Scientist: The target is a PemK/MazF family toxin from a Bacillales type II toxin-antitoxin system: MAKQDTYENGEVFYAFMRYKDHENGVGKDRPVVALKDPETETWQALKITSQIDKKLNHKYGYLMEDWEESGLTSPSIIKCNIEDIEEINPSHIRKKIGELTHRDLTGLLVKLIKVRQVEYQREQRKIQDFEV

The starting binder is a nanobody: QVQLVESGGGLVQAGGSLRLSCAASGLTFSIKGAGWFRQAPGKEREFVAAISPGWPTLYADSVKGRFTISRDNSKNTQYLQMNSLKPEDTAVYYCAASPTSNIELLIKIAYWGQGTQVTVSS

Here is the predicted structure of the unmutated complex.
């Protein structure tokens, strides 16, 4: 029962991540970035995708500058959608593969601010459409 | 009631500097997350800079290296030092202050000032 719940912001792991729309725990091992939520003191996993040609991944994700330095094998986007982020389950961590560079960590955090703004505006439009 | 008051805006020539201040009063909480946003006419409000305990200091790419956010907790005041100003920096600047350190939520949960105009002439 060794604890593997000590992390640093920007560490990159291979981990099992569930598909968002599946109930049966279906998912796959994929690279993720660990970030701490300083309010809840919990560690969150942000999924990394190599599908850099998809427009939604650019809109809601951070395109890594230094993906190779961080241990990835191809150009990659860190997904920032709140719905795609999960609290880290230590039993799902397979191995550490690297860590973000300083410029990617700060770029990711700026993108998270921007994506939360987009999500907030989208939620406000839903409220207006419902009331009409 | 909580109030945030910006000051230090104005008209400045390109290449010049301004220092914005944002003083908070009426607080029932400790400010943790602090930030600056700006809005030019016809555009959406955009992130400029943020500072919070446990987070790196963050800047939008368009201002990195030219702007510096700071704060003085003893005065409940945050600052934005703006150097090497460009006409593209012309906007109303809004300060934000949050009871939480999670700065990605600033747009949703922060208290906001009424804004101060910054105009950069060429």
């Amino acid at each position: 029962m060794a604890k593997q719940d000590t992390y640093e912001n920007g560490e990159v792991f291979y981990a099992f991540m569930r598909y968002k729309d599946h109930e049966n725990g279906v998912g796959k091992d994929r690279p993720v970035v660990a970030l701490k939520d300083p309010e809840t003191e919990t560690w969150q996993a942000l999924k990394i995708t190599s599908q850099i040609d998809k427009k939604l991944n650019h809109k809601y994700g951070y395109l890594m500058e230094d993906w190779e330095e961080s241990g990835l094998t191809s150009p990659s986007i860190i997904k920032c959608n709140i719905e795609d982020i999960e609290e880290i389950n230590p039993s799902h961590i397979r191995k550490k593969i690297g860590e973000l560079t300083h410029r990617d960590l700060t770029g990711l955090l700026v993108k998270l601010i921007k994506v939360r703004q987009v999500e907030y505006q989208r939620e406000q439009r839903k409220i207006q459409d419902f009331e009409v | 009631q909580v109030q945030l008051v910006e000051s230090g805006g104005g008209l400045v020539q390109a290449g010049g500097s301004l220092r914005l201040s944002c003083a908070a009063s009426g607080l029932t909480f400790s400010i943790k997350g602090a930030g600056w946003f700006r809005q030019a006419p016809g555009k959406e409000r955009e992130f400029v800079a943020a500072i919070s305990p446990g987070w790196p200091t963050l800047y939008a790419d368009s201002v990195k290296g030219r702007f510096t956010i700071s704060r003085d907790n003893s005065k409940n005041t945050q600052y934005l030092q703006m150097n090497s100003l460009k006409p593209e920096d012309t906007a109303v600047y809004y300060c934000a202050a949050s009871p939480t350190s999670n700065i990605e939520l600033l747009i949703k949960i922060a208290y906001w000032g009424q804004g101060t105009q910054v105009t950069v002439s060429s």

Where do they meet?

Colleague: Mainly along a target helix, where Thr106, Leu109, Val110, Leu112 and Ile113 form a largely nonpolar surface, followed by Arg116, Gln117 and Tyr120. A target loop adds Pro38 and Glu39. The binder uses CDR2, CDR3 and some framework. Numbering is sequential along each chain, not an antibody scheme. All structures and binding changes here are computed predictions, not observations.

Scientist: Does L58F with I107V impair binding?

Colleague: Yes, predicted binding is severely impaired. Binder Leu58 in CDR2 starts against target Thr106, Leu109 and Val110, and binder Ile107 in CDR3 against target Gln117 and Tyr120. The new design cannot be placed reliably, so contacts don't explain the loss.

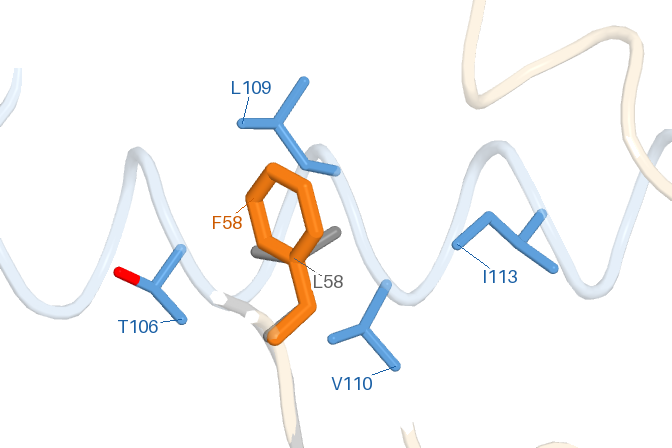
L58F beside target Thr106, Leu109, Val110 and Ile113, with the old side chain gray, the new orange and target residues blue. Each close-up shows one of several predicted models, with close polar atoms joined by dashes; a bond that most other predictions lack is treated as absent in the text.

Scientist: Briefly: P56Y with E104W, and binding?

Colleague: Predicted to be far worse. Binder Pro56 in CDR2 originally rests on target Thr106 and Leu109, while Glu104 in CDR3 forms a salt bridge with target Arg116. Two bulky rings may not fit, but there is no trustworthy structure to check.

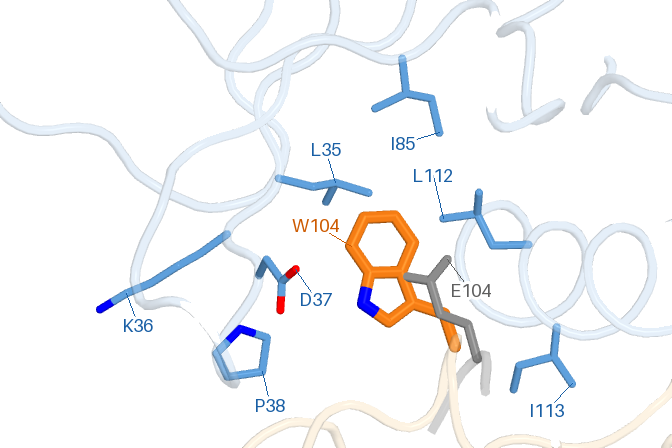
E104W near target Leu35, Pro38, Leu112 and Ile113.

Scientist: Would L58I with N102P hurt the binder's grip?

Colleague: Yes, the modelled grip weakens greatly, with no dependable binding arrangement. Replacing CDR3's Asn102, which lies against target Glu39, with proline removes a polar side chain and might distort the loop.

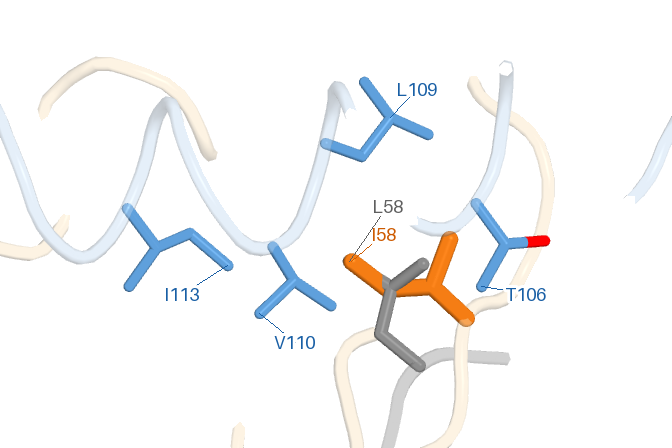
L58I among target Thr106, Leu109, Val110 and Ile113.

Scientist: Does L58I with K108L weaken or strengthen the association?

Colleague: It weakens it, in the prediction. Binder Ile58 keeps leucine's three partners, but Leu108 in CDR3 loses lysine's contact with target Tyr120. That loss may matter, though neither edit is tested alone.

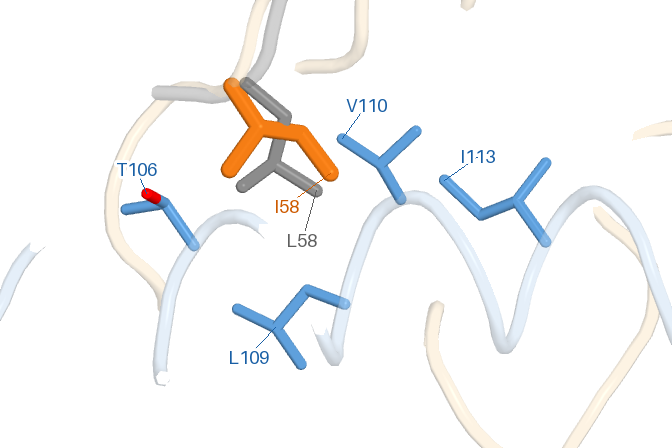
L58I facing target Thr106, Leu109, Val110 and Ile113.

Scientist: Does I103F with I107V impair binding?

Colleague: No, predicted binding improves, and both edits enter the running best. In CDR3, Phe103 keeps isoleucine's contact with target Ile113, perhaps covering it better with a broad ring. The shorter Val107 keeps target Gln117 but leaves Tyr120. In CDR2, Trp55 gains target Asn9 and Pro56 loses target Leu109. Since valine is tolerated here, L58F looks the likelier problem in the first design.

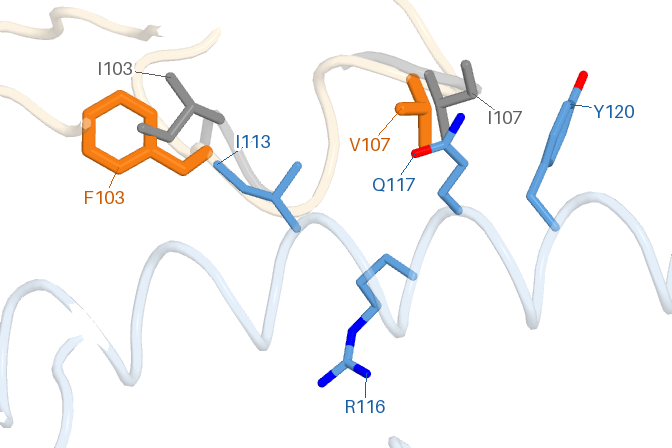
I107V and I103F with target Ile113, Arg116, Gln117 and Tyr120.

Scientist: Briefly: Y59W with F103T?

Colleague: Much weaker predicted binding. Binder position 59 only grazes target Val110 either way. Binder Thr103 leaves target Ile113 and just brushes Asp37, and the binder shifts. A small polar side chain probably suits that nonpolar patch poorly.

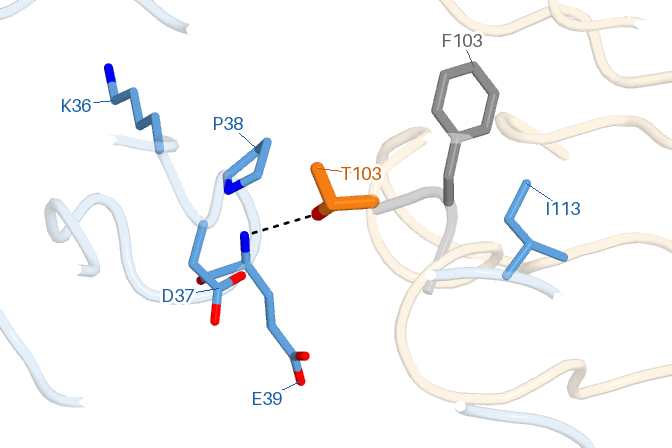
F103T near target Asp37, Pro38 and Ile113.

Scientist: Would Y59V with N102L hurt the grip?

Colleague: Yes, a large loss is expected. In the running best, binder Asn102 hydrogen-bonds to target Asp37 and rests on Pro38. Leucine's side chain cannot make that bond and only skims target Ile113. Binder Val59 has no stable partner, and the binder moves, breaking its framework Arg45's backbone hydrogen bond with target Gln117.

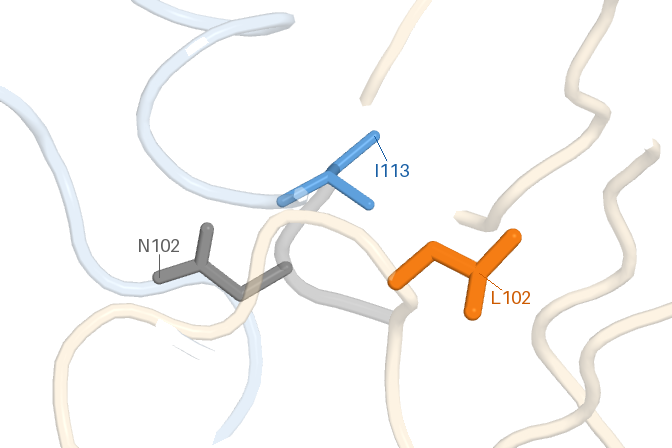
N102L near target Ile113, with the old binder overlaid on the new pose.

Scientist: Does T100A with N102T weaken or strengthen the association?

Colleague: It sharply weakens the computed association. Binder Ala100 cannot keep threonine's hydrogen bond to target Glu39, and binder Thr102 loses the bond to target Asp37. The binder shifts, bringing its Glu104 near the like-charged target Glu39. Those bonds may help position CDR3.

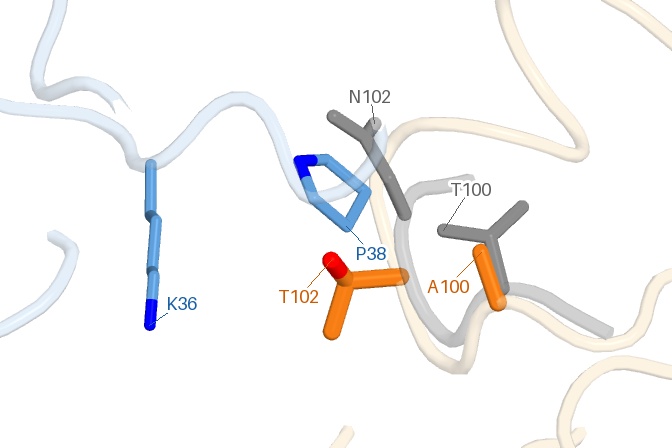
N102T and T100A near target Lys36 and Pro38, with the old binder overlaid on the new pose.

Scientist: Does P56G with T100P impair binding?

Colleague: Yes, heavily, as modelled. Binder Gly56 gives up proline's contacts with target His102 and Thr106, binder Pro100 loses the bond to target Glu39, and the binder repositions. Loosening one loop while stiffening another may disturb both.

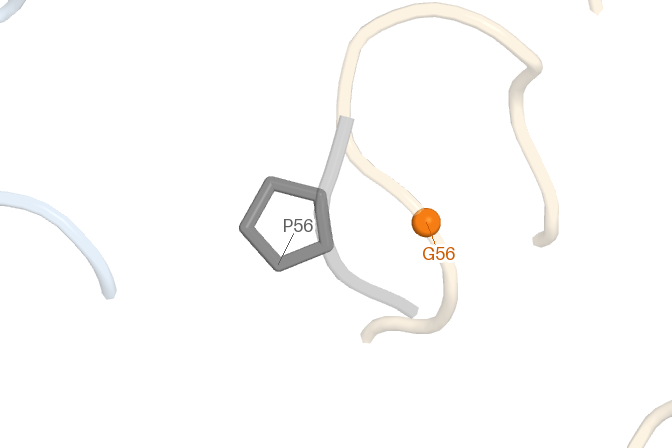
P56G with the old binder overlaid on the new pose and no target residue close enough to draw.

Scientist: Briefly: T57S with L105F?

Colleague: Predicted binding drops steeply. Binder Ser57 loses a faint touch on target Thr106, while binder Phe105 trades a glancing contact with target Glu39 for equally light ones with Asp37, Ile82 and Arg116. These small changes don't explain the drop.

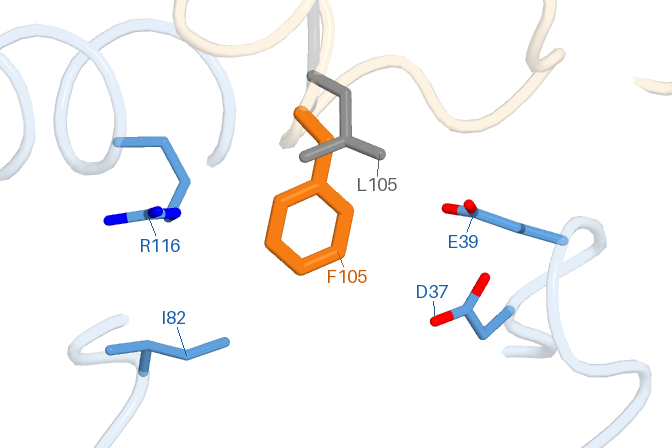
L105F with target Asp37, Glu39, Ile82 and Arg116.

Scientist: Would L58G with V107F hurt the grip?

Colleague: Yes, it is expected to weaken greatly. Binder Gly58 hardly reaches target Thr106, Leu109 and Val110, which leucine covers. Binder Phe107 leaves target Gln117 and only grazes Tyr120, and the binder shifts. Lost packing along the helix is a plausible cause.

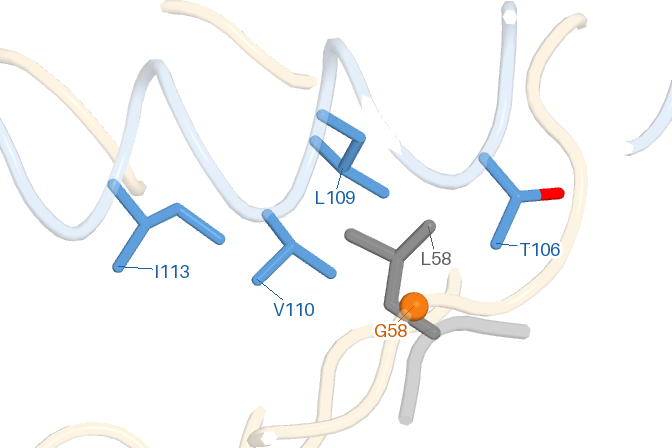
L58G opposite target Thr106, Leu109, Val110 and Ile113.

Scientist: Does T100S with N102T weaken or strengthen the association?

Colleague: It weakens the predicted association. Binder Thr102 still sits against target Pro38, but the hydrogen bonds to target Asp37 and Glu39 go. Both replacements are polar, so side-chain geometry seems to matter too.

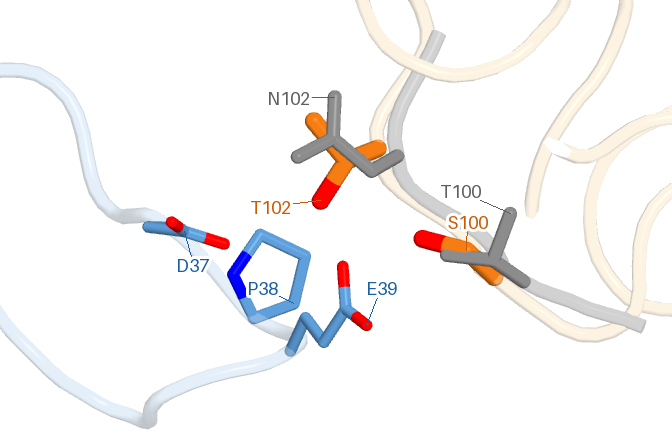
N102T and T100S beside target Asp37, Pro38 and Glu39.

Scientist: Does N102V with E104S impair binding?

Colleague: Yes, computed binding is far poorer. Binder Val102 loses target Asp37 and Pro38. Binder Ser104 makes a backbone hydrogen bond with target Arg116, but lacks glutamate's salt bridge and its packing against target Leu112. The binder shifts, perhaps because two footholds go at once.

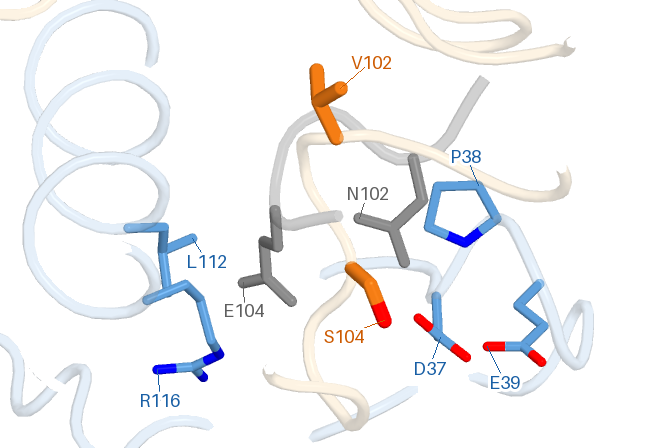
E104S and N102V with target Asp37, Pro38, Leu112 and Arg116.

Scientist: Briefly: L105G with K108D?

Colleague: Predicted binding improves, and both edits join the running best. Binder Asp108 keeps lysine's contact with target Tyr120 and adds a salt bridge to target Arg116, so an acid plausibly suits this spot better than another positive charge. Binder Gly105 sheds only a marginal touch on target Glu39 and may let the loop settle; either edit could contribute. Binder Phe103 gains target Leu109, and binder Val107 gains target Tyr120. Meanwhile, the binder's Glu104 salt bridge and Asn102 hydrogen bond disappear, so neither seems indispensable.

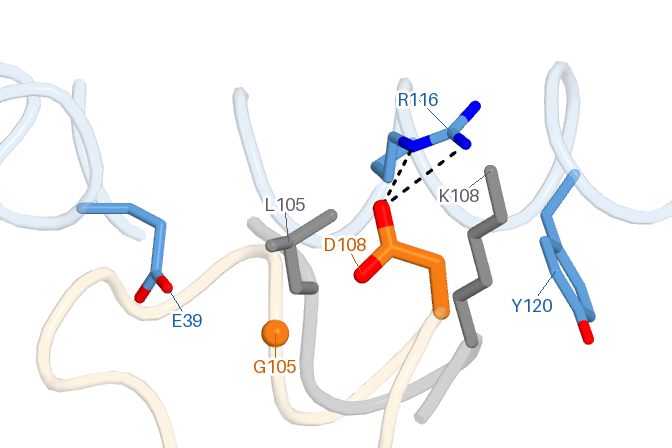
K108D and L105G with target Glu39, Arg116 and Tyr120.

Scientist: Would W55I with E104I hurt the grip?

Colleague: Yes, badly, by prediction. Binder Trp55 spans target Asn9, Leu35 and Leu109, and binder Glu104 lies along target Leu112 and Arg116. Neither isoleucine holds a lasting contact, and the binder moves. Hydrophobicity apparently cannot substitute for reach and shape.

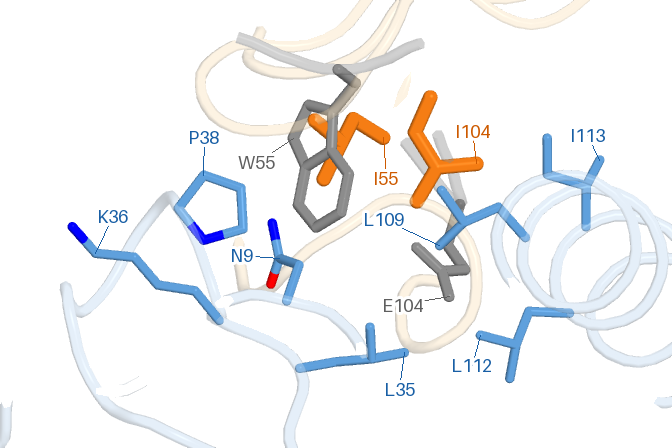
E104I and W55I with target Asn9, Leu35, Leu109 and Leu112.

Scientist: Does N102L with D108G weaken or strengthen the association?

Colleague: It greatly weakens the modelled association. Binder Gly108 loses the salt bridge to target Arg116 and scarcely meets Tyr120. The binder reorients, and its residue 102 moves from target Pro38 to Arg116. The new contacts apparently don't compensate.

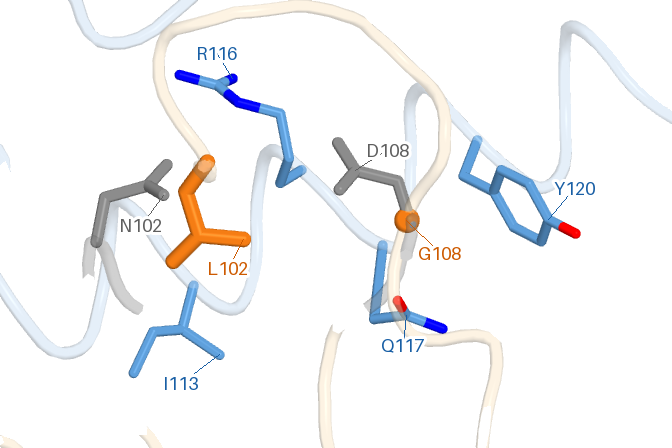
N102L and D108G near target Ile113, Arg116, Gln117 and Tyr120, with the old binder overlaid on the new pose.

Scientist: Does N102L with E104P impair binding?

Colleague: Yes, the predicted loss is large. Binder Leu102 keeps target Pro38, but binder Pro104 loses target Leu112 and Arg116. Binder Val107 also comes off target Arg116 and Gln117, suggesting that proline reshapes CDR3, though leucine may share the blame.

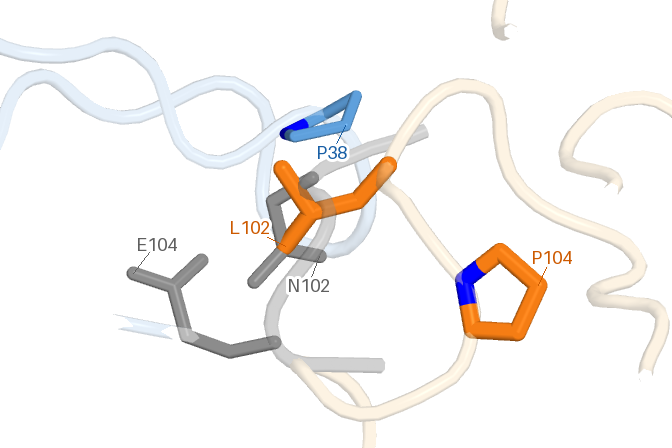
E104P and N102L with target Pro38.

Scientist: Which design is best overall?

Colleague: The one carrying I103F, L105G, I107V and K108D, with a confidently modelled interface and far better predicted binding than the start: QVQLVESGGGLVQAGGSLRLSCAASGLTFSIKGAGWFRQAPGKEREFVAAISPGWPTLYADSVKGRFTISRDNSKNTQYLQMNSLKPEDTAVYYCAASPTSNFEGLVDIAYWGQGTQVTVSS

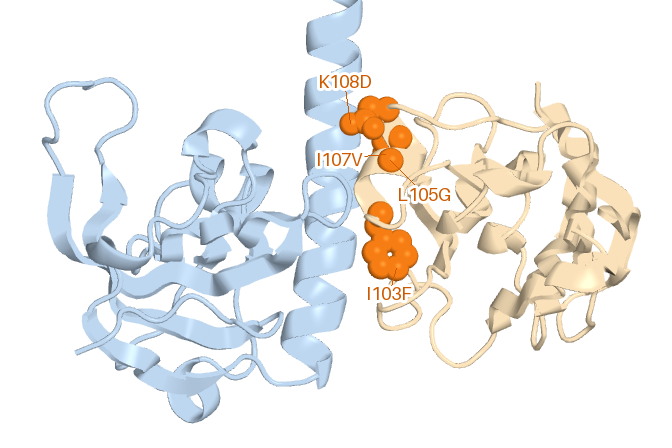
The final complex, with the target pale blue, the binder pale orange and side chains that differ from the start as orange spheres.

Scientist: So what does this target want from a binder?

Colleague: The predictions favor well-fitted nonpolar cover for its helix: binder Pro56 on target His102 and Thr106, binder Leu58 on target Thr106, Leu109 and Val110, and binder Phe103 on target Leu109 and Ile113. The binder's large Trp55 ring reaches across to target Asn9 and Leu35. Framework Phe37 and Phe47 add packing around target Ile113, and framework Arg45 makes a backbone hydrogen bond with target Gln117.

Near target Arg116 and Tyr120, they favor an acid at binder position 108, compact valine at 107 and long glutamate at 104, with glycine at 105. Against target Pro38 and Glu39, they favor keeping the binder's polar Asn102 and Thr100; every design replacing either fares worse.

They disfavor stripping down the packing side chains, adding aromatic bulk at binder positions 56, 58, 104, 105 or 107, and putting proline at 100, 102 or 104. Because every design changes two residues, each single-position preference remains an inference.